# Reading an antibody interface with a bacterial DUF2922 protein

The starting design is an antibody Fv that sits across helices, loops and a strand of a bacterial DUF2922 domain-containing protein.

Target sequence: MGERRFFKVLVYEGGEEPKVEVTVPLKLAKWALKILPVVKGEVEKHADLDFESLKELLEEGFNELEELEPLDLVKVNDGDTRVRIAIE

Starting design: VH: QVQLVQSGAEMKKPGASVKVSCKASGYSSTHFYIHWVRQAPGQGLEWMGWIYFRSGRTNYAQKFQDWVTMTRDTSINTAYMELRLRSDDTAVYYCARSLPGFNIGAGEDWGQGTLVTVSS VL: DIQMTQSPSFLSASVGDRVTITCRASQGIYSNLAWYQQKPGKAPKLLIYAADSLHRGVPSRFGGSGSGTEFTLTISSLQPEDFATYYCQQDRSLPYTFGPGTKVEIK

Co-folded model of the target and the binder:
């Protein structure tokens, strides 16, 4: 029995407490494919996002994602707004 | 256990090419970038380009666009950088690995470096 | 290309000192900045990514801050193993350019 891995989305709006905090078991990572188009435009304003590679990664599914070390998929800081999308 | 191991030092003449290898071991995923970064003796770091290991898609710095070719062989977990050499290309060439996301340039693992000496 | 500069180019300090290194970008890069440590004859080692995020296994005496065009690396209490050259790197836009480095030496 291993520890559960998570896909997280955190959005901060000018404070230390997240305005949005979503935690999804990594087994449900396919839902991340539905989130990427929604956030793509905003992330690309702040970072050099390689959307094609991220999409390829998420399409590999749970087994490939579970083997990754914890990492930040998206980390945007725009002074007022901070966004973190991560695998933990 | 996770590491990048590069091929050994090379001595070349201007006009020759060099092909440096970078073997990735201990990684369970092929979803990563391999960056090539060079450092001339006593100088700073210069980014040359990346290859996405899974797909083989590349992006080169404009300076190197006509001189460098980056490839990989997924069956042996090895990336390659081939450079058509000029007299000022003496440097240590590093490979570095980064993960998909928005911090693409942040090299988390580095090879030991490969000295390429160009002499006439 | 986004040009990166660092100051100072050279810094002399004693064990226990607080050290601050500045990196500046020729245009805004938001928080797309990494810091590396390099010792002679060795590959660079990642310290900080995304301007202020400590890489796994890096001592907590290292910290990063900044956004836009100006960034700092701080070592809160310099240790003997911290004498090295420090580089910043932007990863907002290709090519992912490095700063020229700051050498930290023993006083």
């Amino acid at each position: 029995m291993g520890e559960r891995r998570f896909f997280k989305v955190l959005v901060y709006e000018g404070g230390e407490e997240p305005k949005v905090e979503v935690t999804v078991p990594l087994k449900l990572a396919k839902w991340a494919l539905k989130i990427l188009p929604v956030v793509k435009g905003e992330v690309e304003k702040h970072a050099d996002l390689d959307f094609e590679s991220l999409k390829e990664l998420l399409e590999e599914g749970f087994n490939e994602l579970e083997e990754l070390e914890p990492l930040d998929l998206v980390k945007v800081n725009d002074g007022d707004t901070r966004v973190r999308i991560a695998i933990e | 256990q996770v590491q990048l191991v590069q091929s050994g030092a090379e001595m070349k003449k201007p006009g020759a090419s060099v092909k440096v290898s970078c073997k990735a071991s201990g990684y369970s995923s092929t979803h990563f970038y391999i960056h090539w970064v060079r450092q001339a003796p006593g100088q700073g770091l210069e980014w040359m380009g990346w290859i996405y290991f899974r797909s083989g898609r590349t992006n080169y710095a404009q300076k190197f666009q006509d001189w460098v070719t980056m490839t990989r062989d997924t069956s042996i977990n090895t990336a390659y950088m081939e450079l058509r050499l000029r007299s000022d290309d003496t440097a240590v060439y590093y490979c570095a690995r980064s993960l998909p996301g928005f911090n693409i340039g942040a090299g988390e693992d580095w090879g030991q470096g490969t000295l390429v000496t160009v002499s006439s | 290309d986004i040009q990166m500069t660092q100051s100072p180019s050279f810094l002399s300090a004693s064990v226990g000192d607080r050290v601050t290194i500045t990196c500046r970008a020729s245009q805004g890069i938001y928080s797309n900045l990494a810091w590396y440590q390099q010792k002679p004859g060795k590959a660079p080692k990642l310290l900080i990514y995304a301007a202020d995020s400590l890489h796994r296994g890096v001592p907590s005496r290292f910290g990063g801050s900044g956004s836009g065009t100006e960034f700092t690396l701080t070592i809160s209490s310099l240790q003997p193993e911290d004498f090295a050259t420090y580089y910043c790197q932007q990863d907002r836009s290709l090519p992912y350019t490095f700063g020229p480095g700051t050498k930290v030496e023993i006083k």

Antibody residues carry H: or L: for the heavy or light chain, and target residues have no prefix. Numbering is sequential along each chain.

CDR-H1 and CDR-H2 face the target's acidic stretch from D50 to E64. CDR-H3 reaches the strand at L73 to K75, while the light chain meets both that strand and K45 to D48.

All structures and outcomes here are computed, and none has been checked by experiment. Each mutant is compared with the reference, the best design so far, and its changes carry forward only if it becomes the new reference.

## Around S53 and the target's strand

What happens when H:Y52H replaces a tyrosine resting on S53, and L:Y49K replaces one hydrogen-bonded to D72?

Prediction: The pair is tolerated. The histidine still meets S53, while the lysine finds no lasting partner, so neither tyrosine seems essential.

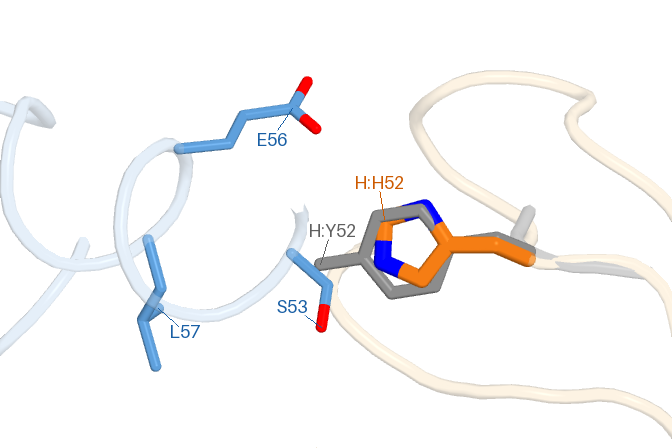
H:Y52H near S53, E56 and L57, with the old side chain gray, the new one orange and target residues blue. Dashes in these pictures mark polar contacts in a single prediction; the discussion ignores those that don't recur across predictions.

H:G101 in CDR-H3 grazes D48, L49, D50, L54 and L73. What does H:G101D do?

Prediction: Computed binding goes down sharply, and the mutant cannot be placed reliably on the target. A negative charge probably sits poorly among leucines and other aspartates.

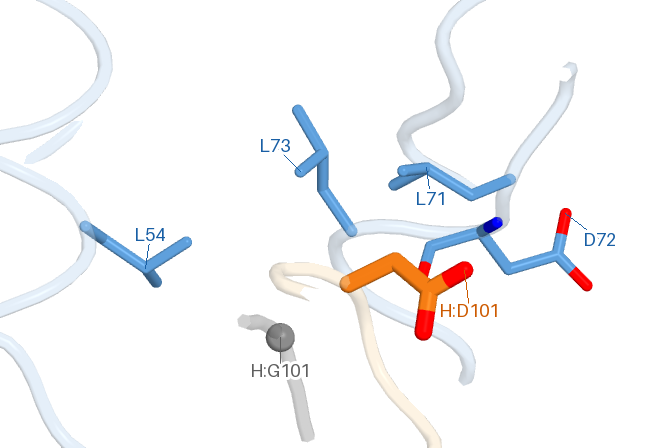
H:G101D overlaid on the reference pose, with L54, L71, D72 and L73.

How does L:Y49V fare, removing the hydroxyl that bonds to D72?

Prediction: It scores about level with the reference. Valine makes no steady contact, and the salt bridge from L:R56 to E69 also goes. As with lysine here, the bond to D72 looks dispensable.

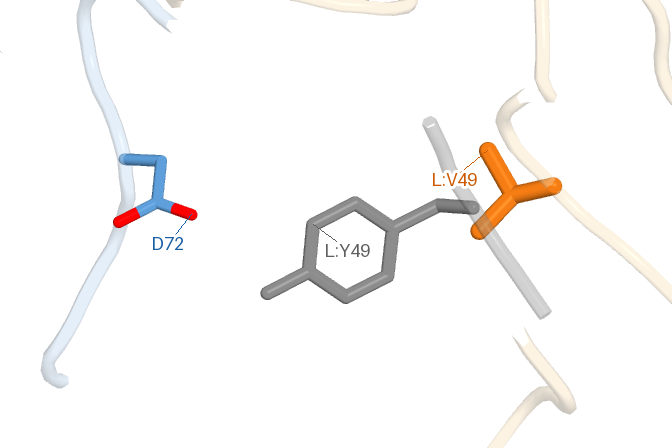
L:Y49V beside target D72.

L:A50 lies against K75. What comes of giving it a negative charge with L:A50E?

Prediction: Computed binding hardly moves. The glutamate only brushes K75, and L:S53 loses its hydrogen bond to that lysine. Neighboring opposite charges do not guarantee a salt bridge.

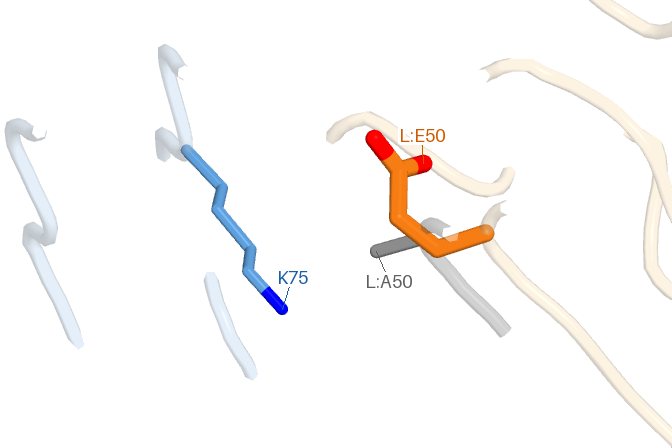
L:A50E and target K75.

## The H46 region and the acidic stretch

L:N32 hydrogen-bonds to the backbone of H46 and touches A47. Does the nonpolar change L:N32M matter?

Prediction: The change is tolerated. Methionine gives up the hydrogen bond but contacts A47 and V76, plausibly trading a polar interaction for comparable hydrophobic contact.

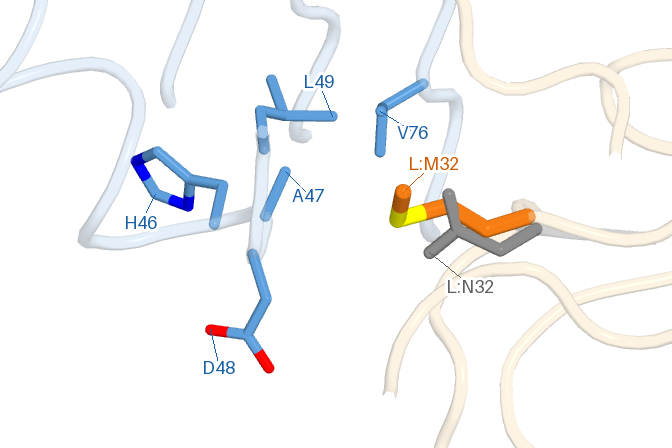
L:N32M among H46, A47, D48, L49 and V76.

What if L:N32H alters that same neighbor of H46 and A47, while H:Y52N removes the ring lying on S53?

Prediction: The mutant binds about as well as the reference in the model. H:N52 hydrogen-bonds to S53, and L:H32 keeps only the A47 contact. Both positions appear to accept varied chemistry.

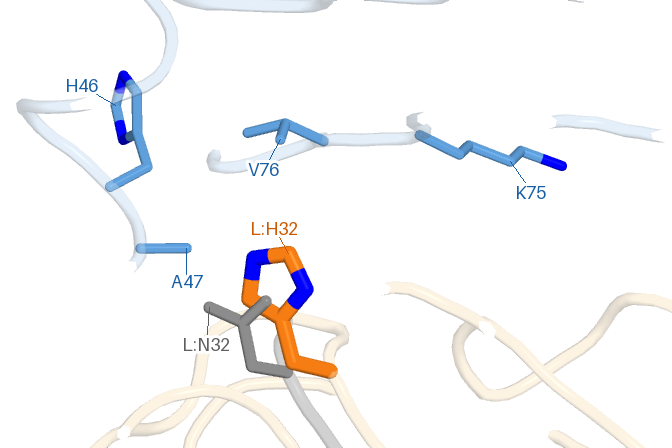
L:N32H with H46, A47, K75 and V76.

H:H31 touches E56, L57 and E60, while L:Y30 leans on K45 and H46 and bonds to the K45 backbone. How do the larger rings of H:H31Y and L:Y30W fare?

Prediction: The pair is expected to diminish binding. No dependable bound arrangement emerges. Crowding is one possibility, but neither change can be blamed individually.

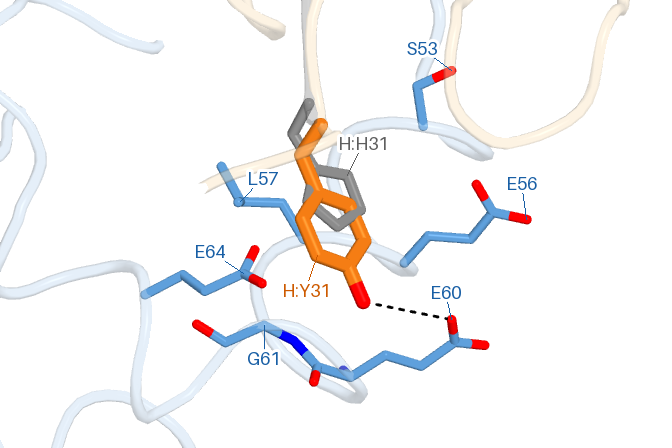
H:H31Y with S53, E56, L57, E60, G61 and E64.

Back at the glycine that skims D48 to D50, L54 and L73, what does H:G101L do?

Prediction: Computed binding stays about the same. Leucine settles against L71 and L73, while L:Y96 loses hold of D48. Since a sizable side chain fits, aspartate's problem is more likely charge than bulk.

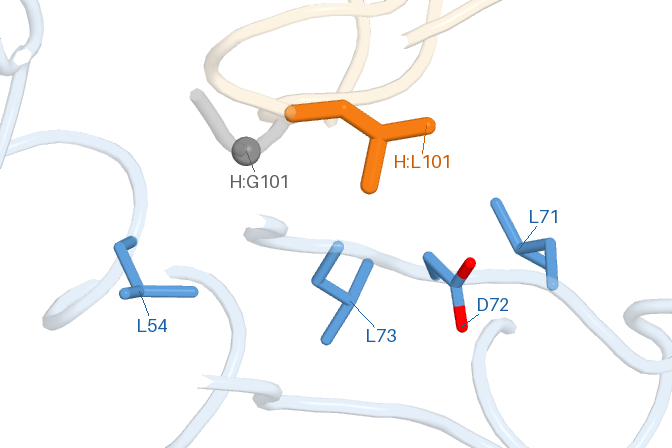
H:G101L near L54, L71, D72 and L73.

L:Y96 touches D48 and hydrogen-bonds to it. What follows when L:Y96F deletes its hydroxyl?

Prediction: The change is neutral. Phenylalanine has no stable contact, but L:R92 picks up D48 through a salt bridge and a backbone hydrogen bond, which may compensate.

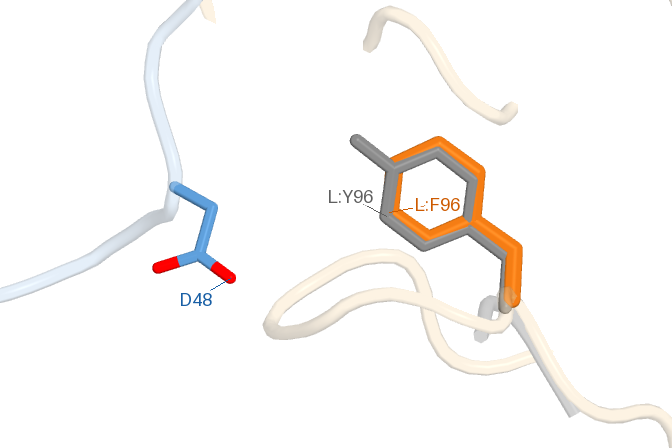
L:Y96F beside target D48.

## CDR-H1 beside E64 and E67

H:S28 has only glancing contact with E64 and E67. Does adding a methyl group through H:S28T make a difference?

Prediction: The mutant scores alongside the reference. Threonine gains a hydrogen bond to E67, which perhaps adds little because water competes for the same groups.

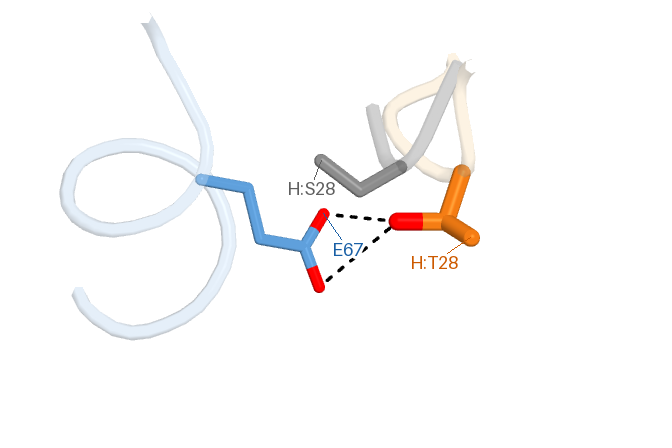
H:S28T and target E67.

And the reverse swap, H:T30S, at a residue that just reaches E64?

Prediction: It is tolerated. Serine has no persistent contact, and neighboring H:S29 loses its bond to E64, suggesting that this glutamate contributes little.

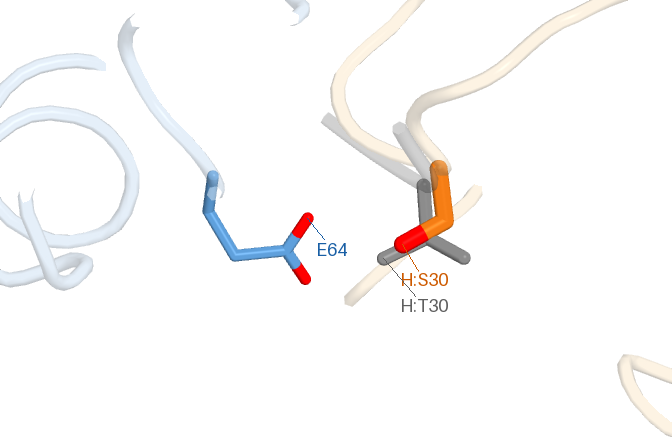
H:T30S next to target E64.

## CDR-H3 and the light-chain loops

H:F102 lies against A47, L73, V74 and K75, its backbone hydrogen-bonded to that of L73. What does H:F102I bring?

Prediction: The change is advantageous, and this mutant becomes the reference. Isoleucine keeps the backbone bond and the contacts with A47, V74 and K75, although packing against L73 and the L:R56 salt bridge to E69 are lost. A smaller, branched side chain may suit the strand, but the contacts alone do not explain the gain.

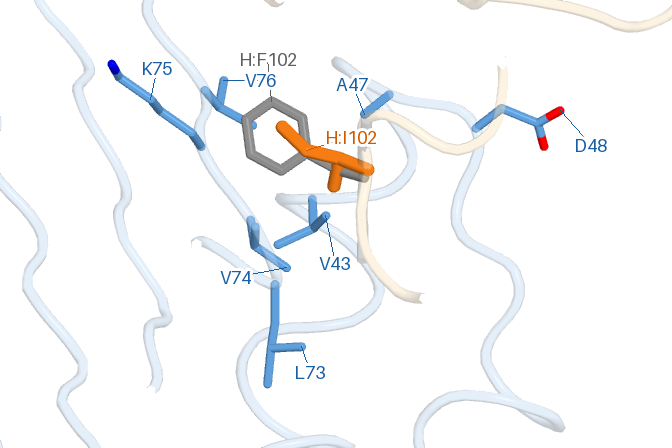
H:F102I with V43, A47, D48 and L73 to V76.

What about two acidic changes, H:I102E at that contact with A47 and the strand, and L:R56D at a residue now lacking a steady partner?

Prediction: The mutant scores below the reference, and its placement is uncertain. Burying glutamate near A47 and V74 could be costly, as could bringing aspartate toward E69; the effects cannot be separated.

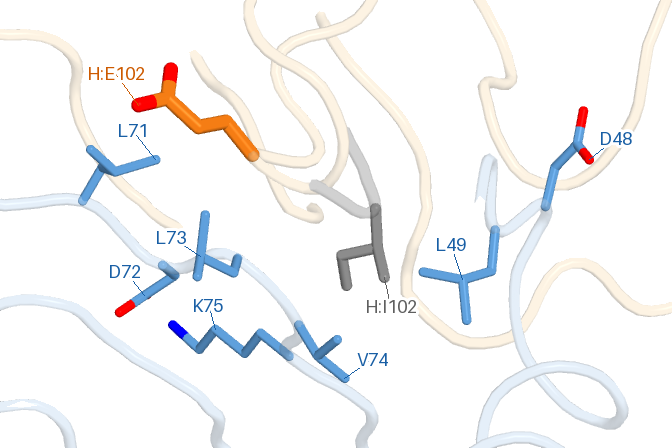
H:I102E overlaid on the reference pose, with D48, L49 and L71 to K75.

H:Y52 rests on S53, and H:P100 on L57. How does H:Y52K combine with H:P100N?

Prediction: The pair is severely damaging, leaving no trustworthy model of the complex. Position H:52 has accepted other residues, so suspicion falls on losing proline's rigid, nonpolar ring, though the lysine may contribute.

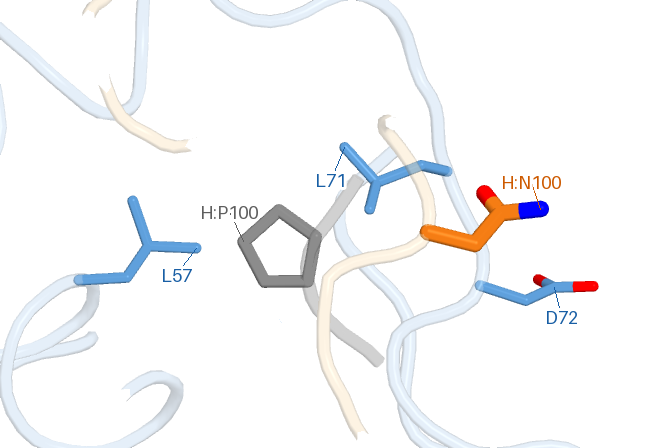
H:P100N overlaid on the reference pose, with L57, L71 and D72.

L:R92 now bonds to the backbones of E44 and K45 and lies along H46 and A47. What is the effect of L:R92Y?

Prediction: Computed binding is essentially unchanged. Tyrosine preserves the K45 bond and the contacts with H46 and A47, so a positive charge seems unnecessary here.

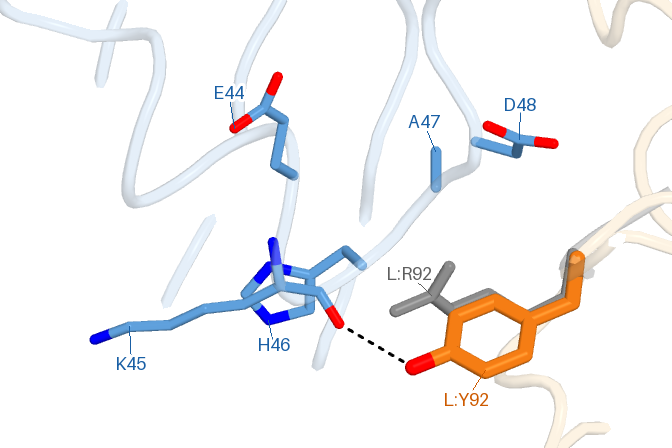
L:R92Y alongside target residues E44 to D48.

H:I102 contacts A47, V74 and K75, while L:S31 scarcely reaches N77. What happens with H:I102T and L:S31L together?

Prediction: The pair is expected to boost binding greatly, and both changes enter the reference. Threonine stays against A47 and V74, retains the backbone pairing with L73, and adds side-chain hydrogen bonds to the backbones of L73 and K75. Leucine lies across K75 and N77, and H:Y27 gains contact with E67 and L68.

Threonine's hydroxyl probably satisfies the strand's polar backbone while leucine covers more of its surface. Neither change is tested alone, so the credit belongs to the pair.

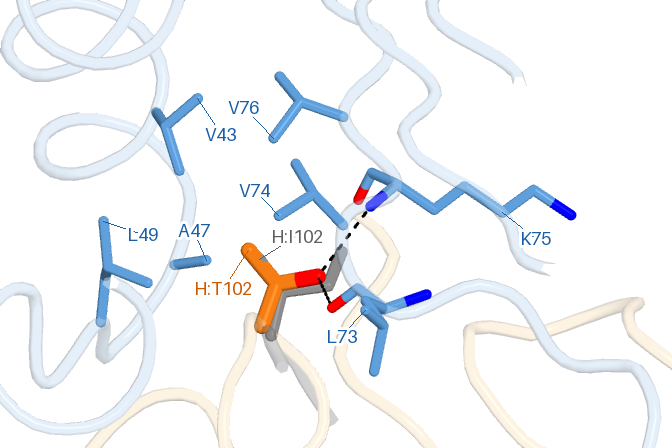
H:I102T with V43, A47, L49 and L73 to V76.

## The helix around L57

H:H31 still sits against E56, L57 and E60. What does the smaller side chain of H:H31T do?

Prediction: Computed binding goes up, making this mutant the reference. Threonine keeps touching E56 and L57 and hydrogen-bonds to E60, as H:S29 now does too. A compact hydroxyl-bearing residue may fit better than a ring, consistent with the poorer showing of the pair containing H:H31Y.

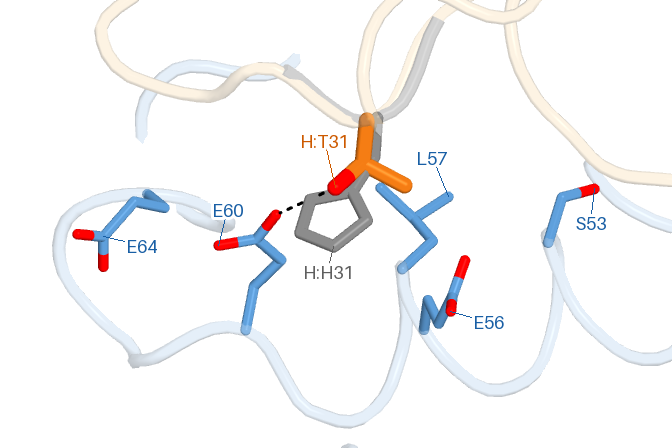
H:H31T among S53, E56, L57, E60 and E64.

H:P100 now nestles against S53, L54 and L57, while L:R92 touches H46 and A47 and bonds to the K45 backbone. How do H:P100L and L:R92L fare?

Prediction: The mutant scores far below the reference. H:L100 keeps L57 but exchanges S53 and L54 for L68, L71 and L73. L:L92 retains only A47, and CDR-H1 loses contacts with E67. Removing proline may reshape CDR-H3, though the missing K45 bond, which tyrosine preserves, could also matter.

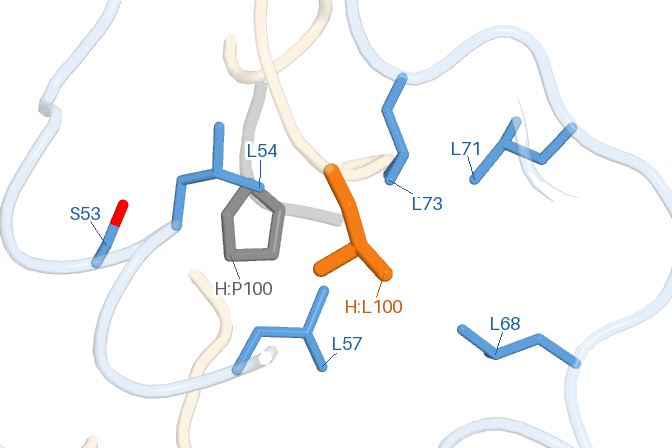
H:P100L with S53, L54, L57, L68, L71 and L73.

## What this target wants from a binder

The best design carries H:H31T, H:F102T (by way of isoleucine) and L:S31L. It is predicted to bind far better than the start, with a confidently modelled interface.

Final design: VH: QVQLVQSGAEMKKPGASVKVSCKASGYSSTTFYIHWVRQAPGQGLEWMGWIYFRSGRTNYAQKFQDWVTMTRDTSINTAYMELRLRSDDTAVYYCARSLPGTNIGAGEDWGQGTLVTVSS VL: DIQMTQSPSFLSASVGDRVTITCRASQGIYLNLAWYQQKPGKAPKLLIYAADSLHRGVPSRFGGSGSGTEFTLTISSLQPEDFATYYCQQDRSLPYTFGPGTKVEIK

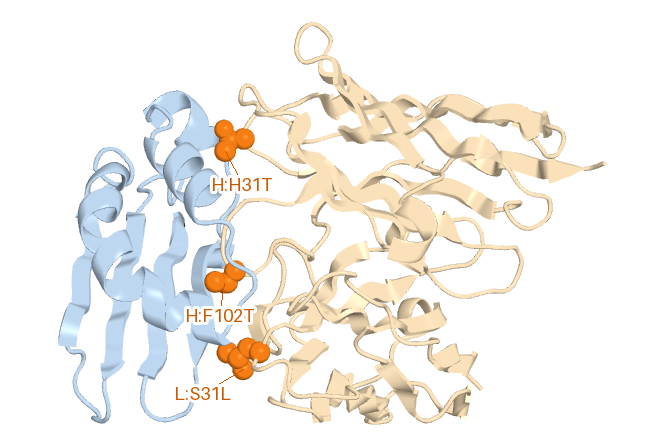
The final complex, with the target pale blue, the binder pale orange and side chains that differ from the start as orange spheres.

The predictions favor compact side chains at two sites. At the L73 to K75 strand, H:102 does best with a small, branched, uncharged residue that keeps the backbone pairing. The preferred combination is threonine there with a nonpolar leucine at L:31, over K75 and N77. At the helix, the predictions favor threonine at H:31 to bond with E60, and keeping proline at H:100, although proline's role is inferred only from paired changes.

Positions H:28, H:30, H:52, L:32, L:49, L:50 and L:96 accept some substitution without predicted gain. L:92 accepts arginine or tyrosine, both able to bond to the K45 backbone.

The clearest thing to avoid is aspartate at H:101. Paired changes also caution against acids at H:102 and L:56, and against larger rings at H:31 and L:30. Extra contacts alone do not ensure better predicted binding: the fit of each side chain to its surroundings appears to matter more.